The starting design is a 76-residue minibinder that rests its strands, first helix and several loops against a nuclear transport factor 2 family protein from Gammaproteobacteria.

Target sequence: MSLEQRIARLEALEAIRQLKHRYLNACDLKQTEDIADCFAEGEVLIDYGPLGVFRERDSFVALYRELACHARVIDLHHGANPEIELLSEDEAQGRWALWYFNLDGETGATRQLGGFYQDRYRRVGGQWKIVATCFAAHSEVTRS

Starting design: MEILKNAKVEPFFVFGLDYQRVEDDEGNVVYYIDATVTGDDDEDIKRALVLAKHLLKQSKAKKTIVIIRVSRKKRR

The two are predicted to dock like this:
């Protein structure tokens, strides 16, 4: 493997890490255009368990806009411990731990949730995009 | 209360809303969405209605019912 190829692989891994961080930050900051841009156009898989399955990005983002984009919903998603595997120049997969915190802006109640994302990524037009993301919860704590 | 004997109850928290999914042994589903009203603020009811519409659309059950349970709390 050439030096150029080694550098390209490291750049891909970093770009994928930044993509996932950007998605989680956009969710927390309620930047719905940025949320949508993290996903590929066309067919994707978004499987968020009890919320259901979405097969294209705009239906998920529309629901997110209606339910999560209120001042009362104060979220923080900490994605960590990524394990990212490059499958080809244009395809990758990753596993991320999630520590999620929610504050109810009206009542002051808090909730924490732990779980894992199983993601697939594809490079499209020189940019990495999410083409699949599946989340499974492992734990939850409620404080009021 | 034999009809409730075999029901499966699953609690969820999504987008700051609590709800439960209750499925009986015939494949019928009831969702209970909890909404809190604080003072004159009914935003939880509005969000609960949006969630209810979404759950009805996503459901593949034989029959699906959504019930919104409202509680009132004084503003902090």
């Amino acid at each position: 493997m050439s030096l150029e190829q080694r550098i390209a692989r490291l750049e891909a891994l970093e770009a994928i890490r930044q993509l996932k961080h950007r998605y989680l930050n956009a969710c927390d900051l309620k930047q719905t255009e940025d949320i949508a841009d993290c996903f590929a156009e066309g067919e994707v898989l978004i499987d968020y368990g009890p919320l259901g399955v979405f097969r294209e990005r705009d239906s998920f983002v529309a629901l997110y806009r209606e339910l999560a984009c209120h001042a009362r919903v104060i979220d923080l998603h900490h994605g960590a411990n990524p394990e990212i595997e490059l499958l080809s120049e244009d395809e990758a997969q990753g596993r991320w731990a999630l520590w999620y915190f929610n504050l109810d802006g009206e009542t002051g109640a808090t909730r924490q949730l732990g779980g894992f994302y199983q993601d697939r990524y594809r490079r499209v037009g020189g940019q990495w995009k999410i083409v699949a993301t599946c989340f499974a919860a492992h734990s939850e704590v409620t404080r009021s | 209360m034999e009809i409730l004997k075999n029901a499966k109850v699953e609690p969820f928290f999504v987008f700051g809303l609590d709800y439960q999914r209750v499925e009986d042994d015939e494949g019928n589903v009831v969702y209970y969405i909890d909404a809190t009203v604080t003072g004159d603020d009914d935003e939880d009811i509005k969000r609960a209605l949006v969630l209810a519409k979404h759950l009805l659309k996503q459901s593949k059950a034989k029959k699906t019912i959504v019930i919104i349970r409202v509680s009132r709390k004084k503003r902090r």

All structures and binding effects described here come from a computer model, and none has been measured.

Binder Phe15 reaches from a loop into a hydrophobic patch formed by target Leu51, Tyr64, Leu67 and Ala68. The binder's first helix runs alongside, where Arg47, His54 and Gln58 hydrogen-bond to the target backbone. Salt bridges join binder Asp18, Asp44 and Arg75 to target Arg111, Arg72 and Glu106, respectively. Every change below is made in the binder.

The first design combines Glu2→Arg, in a loop with no lasting target contact, and Leu55→Phe, where the helix only grazes target Pro50. Predicted binding is improved, and this becomes the running best. Arg2 stays off the interface, Phe55 rests on target Leu51, and binder Arg76 gains a backbone hydrogen bond to target Glu106 and contact with Thr107. The larger ring may cover more hydrophobic surface, but the effects of the two changes are not separated.

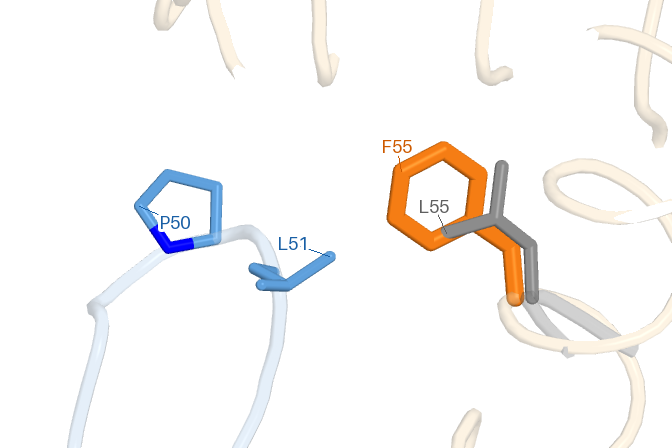
Leu55→Phe beside target Pro50 and Leu51, with the old side chain in gray, the new one in orange and target residues in blue. The close-ups each come from a single predicted structure, whose polar contacts are dashed; the text goes by what most predictions agree on, which may be fewer bonds.

Asp44→Glu lengthens a helix residue that lies against target Arg72 in a salt bridge, close to the like charge of target Asp104. The change is predicted to be neutral and is not kept. Glu44 has the same neighbors, and although contacts shift elsewhere, either acid seems able to serve the arginine.

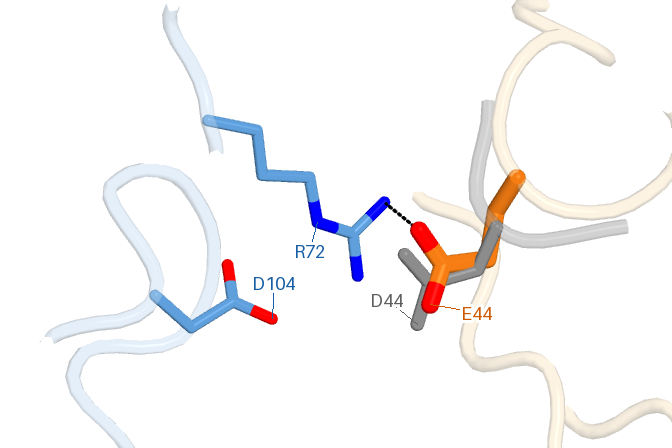
Asp44→Glu with target Arg72 and Asp104.

The next design reverses the charge facing target Arg72 with Asp44→Arg, and adds Phe15→Tyr in the hydrophobic patch, where the ring by now also reaches target Leu63. By the model it is less likely to bind, so both changes are dropped. Arg44 pairs with target Asp104 but brings positive charge near Arg72, which loses its hydrogen bond to the backbone of binder Thr36 and pairs with binder Glu43. Tyr15 loses target Leu63. Charge repulsion is a plausible cause, though a hydroxyl in the patch could contribute.

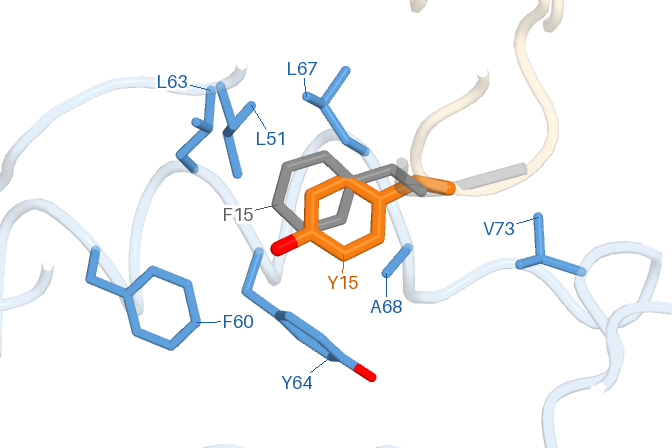
Phe15→Tyr among target Leu51, Leu63, Tyr64, Leu67 and Ala68.

Phe13→Leu removes a strand ring that lies against target Tyr100, Asn102 and Arg111, while Lys74→Glu reverses a loop charge on the fringe of target Glu106 and Thr107. Predicted binding is unchanged, and the running best stands. Leu13 still meets target Tyr100 and Arg111, which suggests that a smaller hydrophobe suffices. Glu74 remains peripheral.

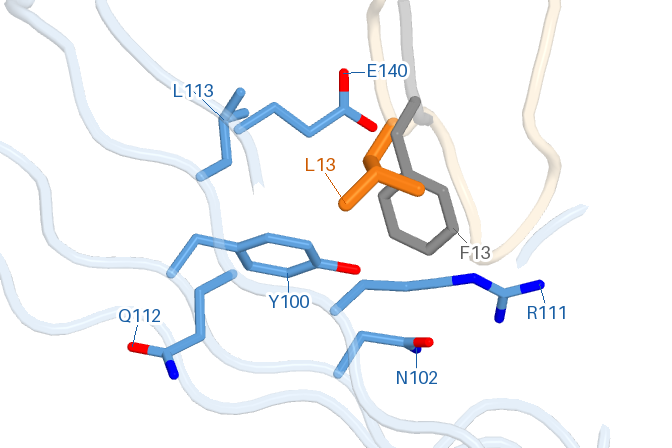
Phe13→Leu near target Tyr100, Asn102 and Arg111.

Asp44→Glu, opposite target Arg72, returns with Phe55→Leu, which takes the ring off target Leu51. The pair is predicted to be tolerated, without gain, and is set aside. Glu44 holds the salt bridge, Leu55 only skims target Pro50, and binder Tyr19 hydrogen-bonds to that proline's backbone. Since Glu44 alone is neutral, this casts doubt on Phe55 as the sole source of the earlier gain.

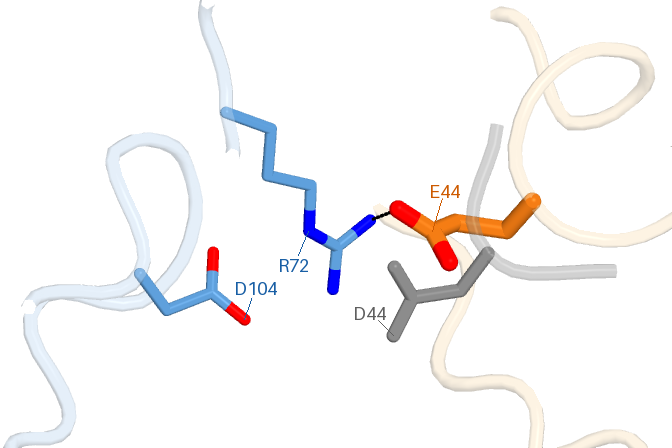
Asp44→Glu shown alongside target Arg72 and Asp104.

Tyr31→Ala trims a strand residue that brushes target Pro50. With it comes His54→Tyr, at a helix position that hydrogen-bonds to the backbone of target Leu51 and leans on target Phe54 and Leu63. Together they are expected neither to help nor to hurt, and neither is kept. Ala31 leaves the interface, while Tyr54 preserves the histidine's interactions and also presses against target Leu51. Another polar ring can apparently do the same job.

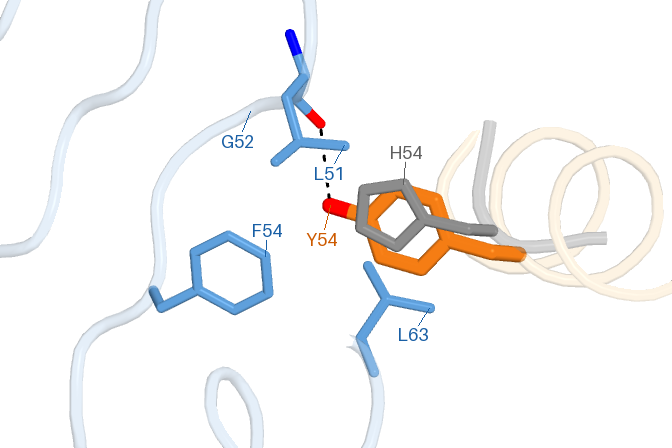
His54→Tyr with target Leu51, Gly52, Phe54 and Leu63.

Val14→Ile enlarges a strand residue touching target Leu51, and Asp41→Tyr replaces a loop acid that pairs with target Arg72 but also abuts target Glu106. The design is predicted to be neutral and goes no further. Ile14 keeps the leucine contact, and Tyr41 finds no stable partner. Losing an attraction and a repulsion together may roughly cancel.

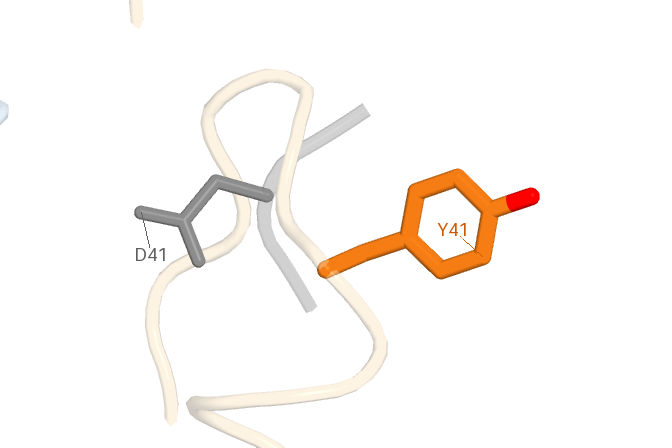
Asp41→Tyr, with the old binder overlaid on the new pose and no target residue near enough to draw.

Phe15→Tyr in the hydrophobic patch is now paired with Asp41→His, at the acid between target Arg72 and Glu106. Predicted binding holds level, so the running best is retained. Tyr15 keeps the patch apart from target Leu63, and His41 hardly reaches target Glu106. That tyrosine is tolerated here points to Arg44 as the likelier cause of the earlier loss.

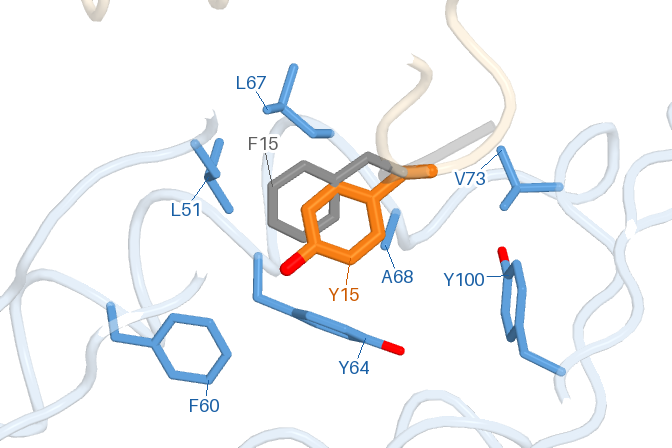
Phe15→Tyr surrounded by target Leu51, Tyr64, Leu67 and Ala68.

Arg76→Phe alters the binder's terminal residue, which touches target Thr107 and shares a backbone hydrogen bond with target Glu106. The model finds the design about as likely to bind, and it is not adopted. Phe76 spreads along the target from Gly105 to Gly108 and retains the hydrogen bond, which needs no particular side chain. Extra contact at a chain end may be worth little.

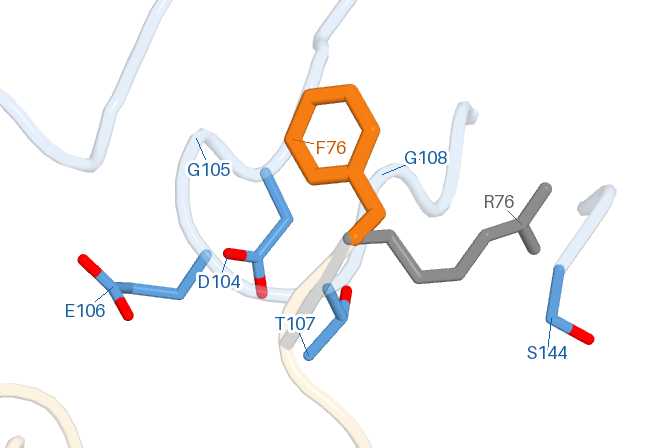
Arg76→Phe along target Gly105, Glu106, Thr107 and Gly108.

Thr38→Ala shortens a loop residue that touches and hydrogen-bonds to target Glu106. This is predicted to be neutral, and threonine stays. Ala38 keeps the contact without the bond, perhaps because water can satisfy the glutamate about as well.

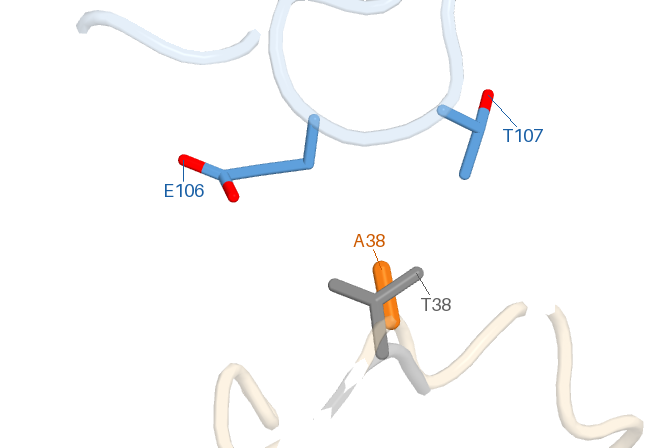
Thr38→Ala next to target Glu106 and Thr107.

Arg47→Lys exchanges one basic residue for another where the helix hydrogen-bonds to the backbone of target Leu67 and lies across target Leu67 and His70. The change is predicted to be deleterious and is discarded. Lys47 makes the same kinds of contact, so these do not explain the loss. Arginine's flat guanidinium group, with its several hydrogen-bond donors, may fit this surface better than an amine.

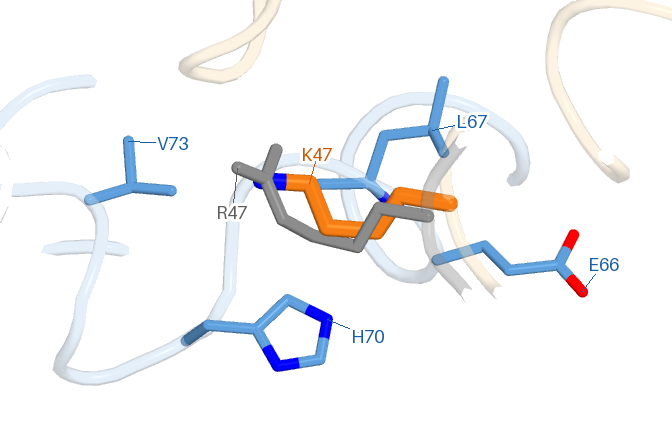
Arg47→Lys with target Glu66, Leu67 and His70.

Phe13→Leu, by target Tyr100, Asn102 and Arg111, is combined with Arg76→Phe, by target Glu106 and Thr107. Predicted binding is unchanged, and neither is carried forward. Leu13 again gives up the asparagine and Phe76 again spreads along the target loop, while binder Arg47 no longer lies against target Leu67. The two changes show no sign of reinforcing each other.

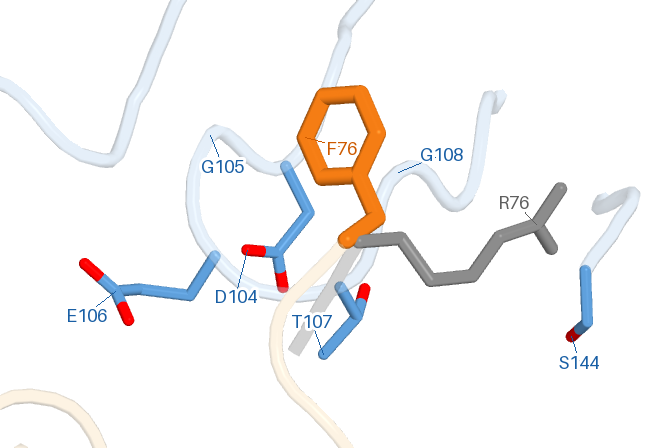
Arg76→Phe beside the target segment from Asp104 to Gly108.

Thr36→Glu changes a strand residue whose backbone hydrogen-bonds to target Arg72, and Lys73→Arg changes one that just reaches target Thr107. The predicted effect is neutral, leaving the running best in place. Arg73 settles against that threonine. Glu36 keeps the backbone bond and adds a salt bridge to target Arg72, but approaches target Asp104, and binder Asp41 loses its own bridge to the arginine. One charge pair may simply replace another.

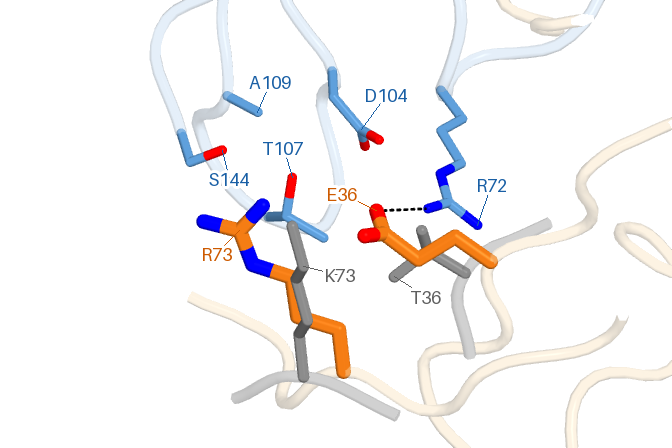
Thr36→Glu and Lys73→Arg with target Arg72, Asp104 and Thr107.

Val14→Ala shrinks the strand residue resting on target Leu51. The change is predicted to be beneficial and enters the running best. Ala14 has no persistent target contact, but binder Phe12 now reaches target Phe135, while binder Phe15 loses Leu63. Valine and isoleucine both touch target Leu51, yet alanine fares better, so less bulk here may let the strand seat its other side chains more favorably.

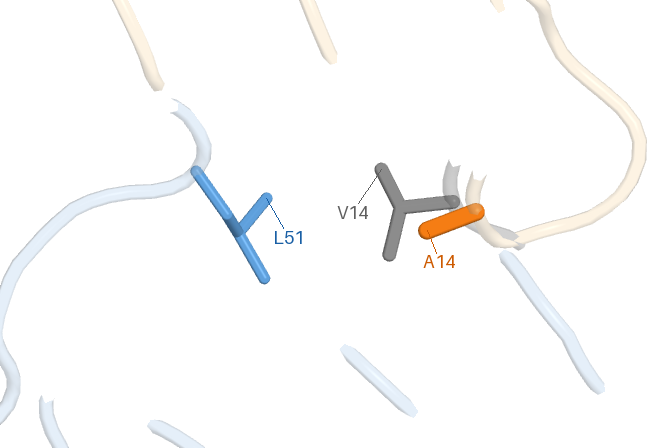
Val14→Ala near target Leu51.

His54→Val and Phe55→Trp change adjacent helix residues. The histidine bonds to the backbone of target Leu51 and touches target Phe54 and Leu63, while the phenylalanine rests on target Leu51. Predicted binding is sharply reduced, and the pair is rejected. Val54 keeps the nonpolar contacts but cannot make the hydrogen bond, and Trp55 trades its hydrophobic contact for bonding to the backbone of target Pro50 and Leu51. Farther away, binder Phe12 loses target Phe135 and binder Thr36 loses its bond to target Arg72. This suggests a shift across the interface, which cannot be assigned to either change alone.

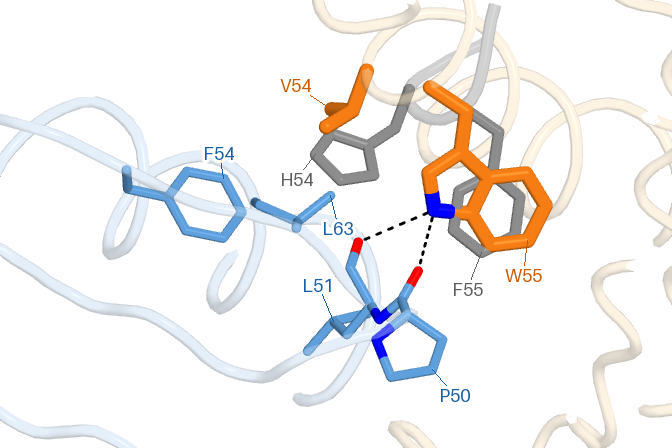
His54→Val and Phe55→Trp with target Pro50, Leu51, Phe54 and Leu63.

Phe15→Leu replaces the ring among target Leu51, Tyr64, Leu67 and Ala68, and Tyr19→Phe removes the hydroxyl from a strand residue lying on target Pro50 and Leu51. The combination is predicted to be advantageous and becomes the running best. Leu15 holds the whole patch and adds target Leu63, Phe19 keeps the tyrosine's partners, and binder Phe12 gains target Leu113. A branched side chain may suit the patch better than a flat ring, although the lost hydroxyl could matter as much.

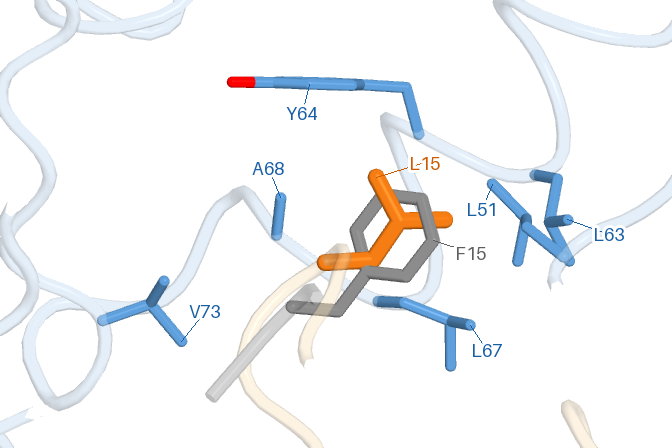
Phe15→Leu among target Leu51, Leu63, Tyr64, Leu67 and Ala68.

Glu10→Val and Phe19→Met alter two strand residues that lie against target Pro50, the second also against target Leu51. These changes are expected to hurt and are not kept. Val10 scarcely reaches the proline and Met19 has no steady partner. Binder Phe12 exchanges target Leu113 and Phe135 for Leu51, and binder Leu15 loses target Ala68. Uncovering the proline probably loosens the nearby packing, but the share of each change is unknown.

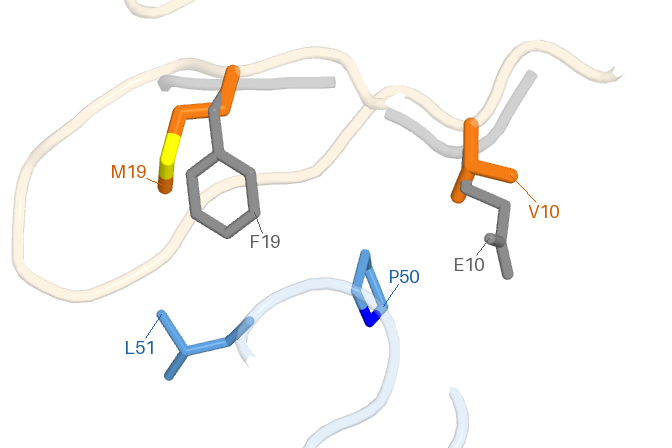
Phe19→Met and Glu10→Val beside target Pro50 and Leu51.

The best design overall carries Glu2→Arg, Val14→Ala, Phe15→Leu, Tyr19→Phe and Leu55→Phe. Its predicted binding is much improved over the start, and the model is confident in its interface.

Final design: MRILKNAKVEPFFALGLDFQRVEDDEGNVVYYIDATVTGDDDEDIKRALVLAKHFLKQSKAKKTIVIIRVSRKKRR

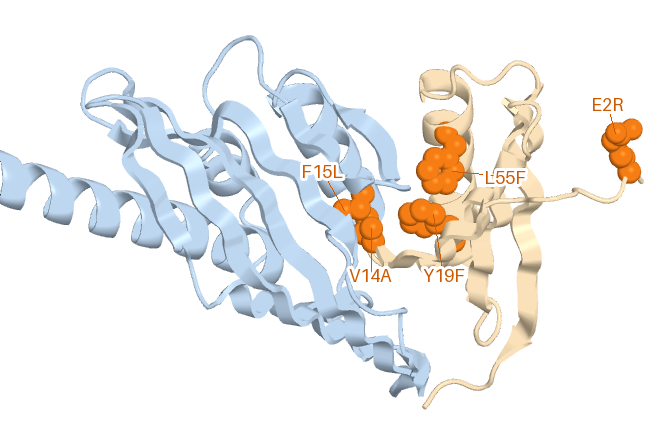
The final complex, with the target in pale blue, the binder in pale orange and side chains that differ from the start as orange spheres.

The predictions favor a binder that fits nonpolar side chains closely around target Pro50 and Leu51 and the helical patch from target Leu63 to Ala68. On the binder, that means leucine at 15 together with phenylalanine at 19, a small residue at 14, and Phe12 extending to target Leu113 and Phe135. Positions 13 and 55 appear to accept either phenylalanine or leucine.

Around this core, the model favors binder helix residues that hydrogen-bond to the target backbone: arginine at 47 and a polar ring, histidine or tyrosine, at 54. An acid of either length at 44 suits target Arg72. In the best design, binder Asp18 also pairs with target Arg111 and Arg143, and binder Arg75 with target Glu106, though neither position is varied.

The predictions argue against lysine at 47 and, on the evidence of paired changes, against arginine at 44, valine at 54 with tryptophan at 55, and valine at 10 with methionine at 19. Added contacts at binder positions 36, 73 and 76 bring no predicted gain, so the fit of the core seems to matter more than extra contact at its rim.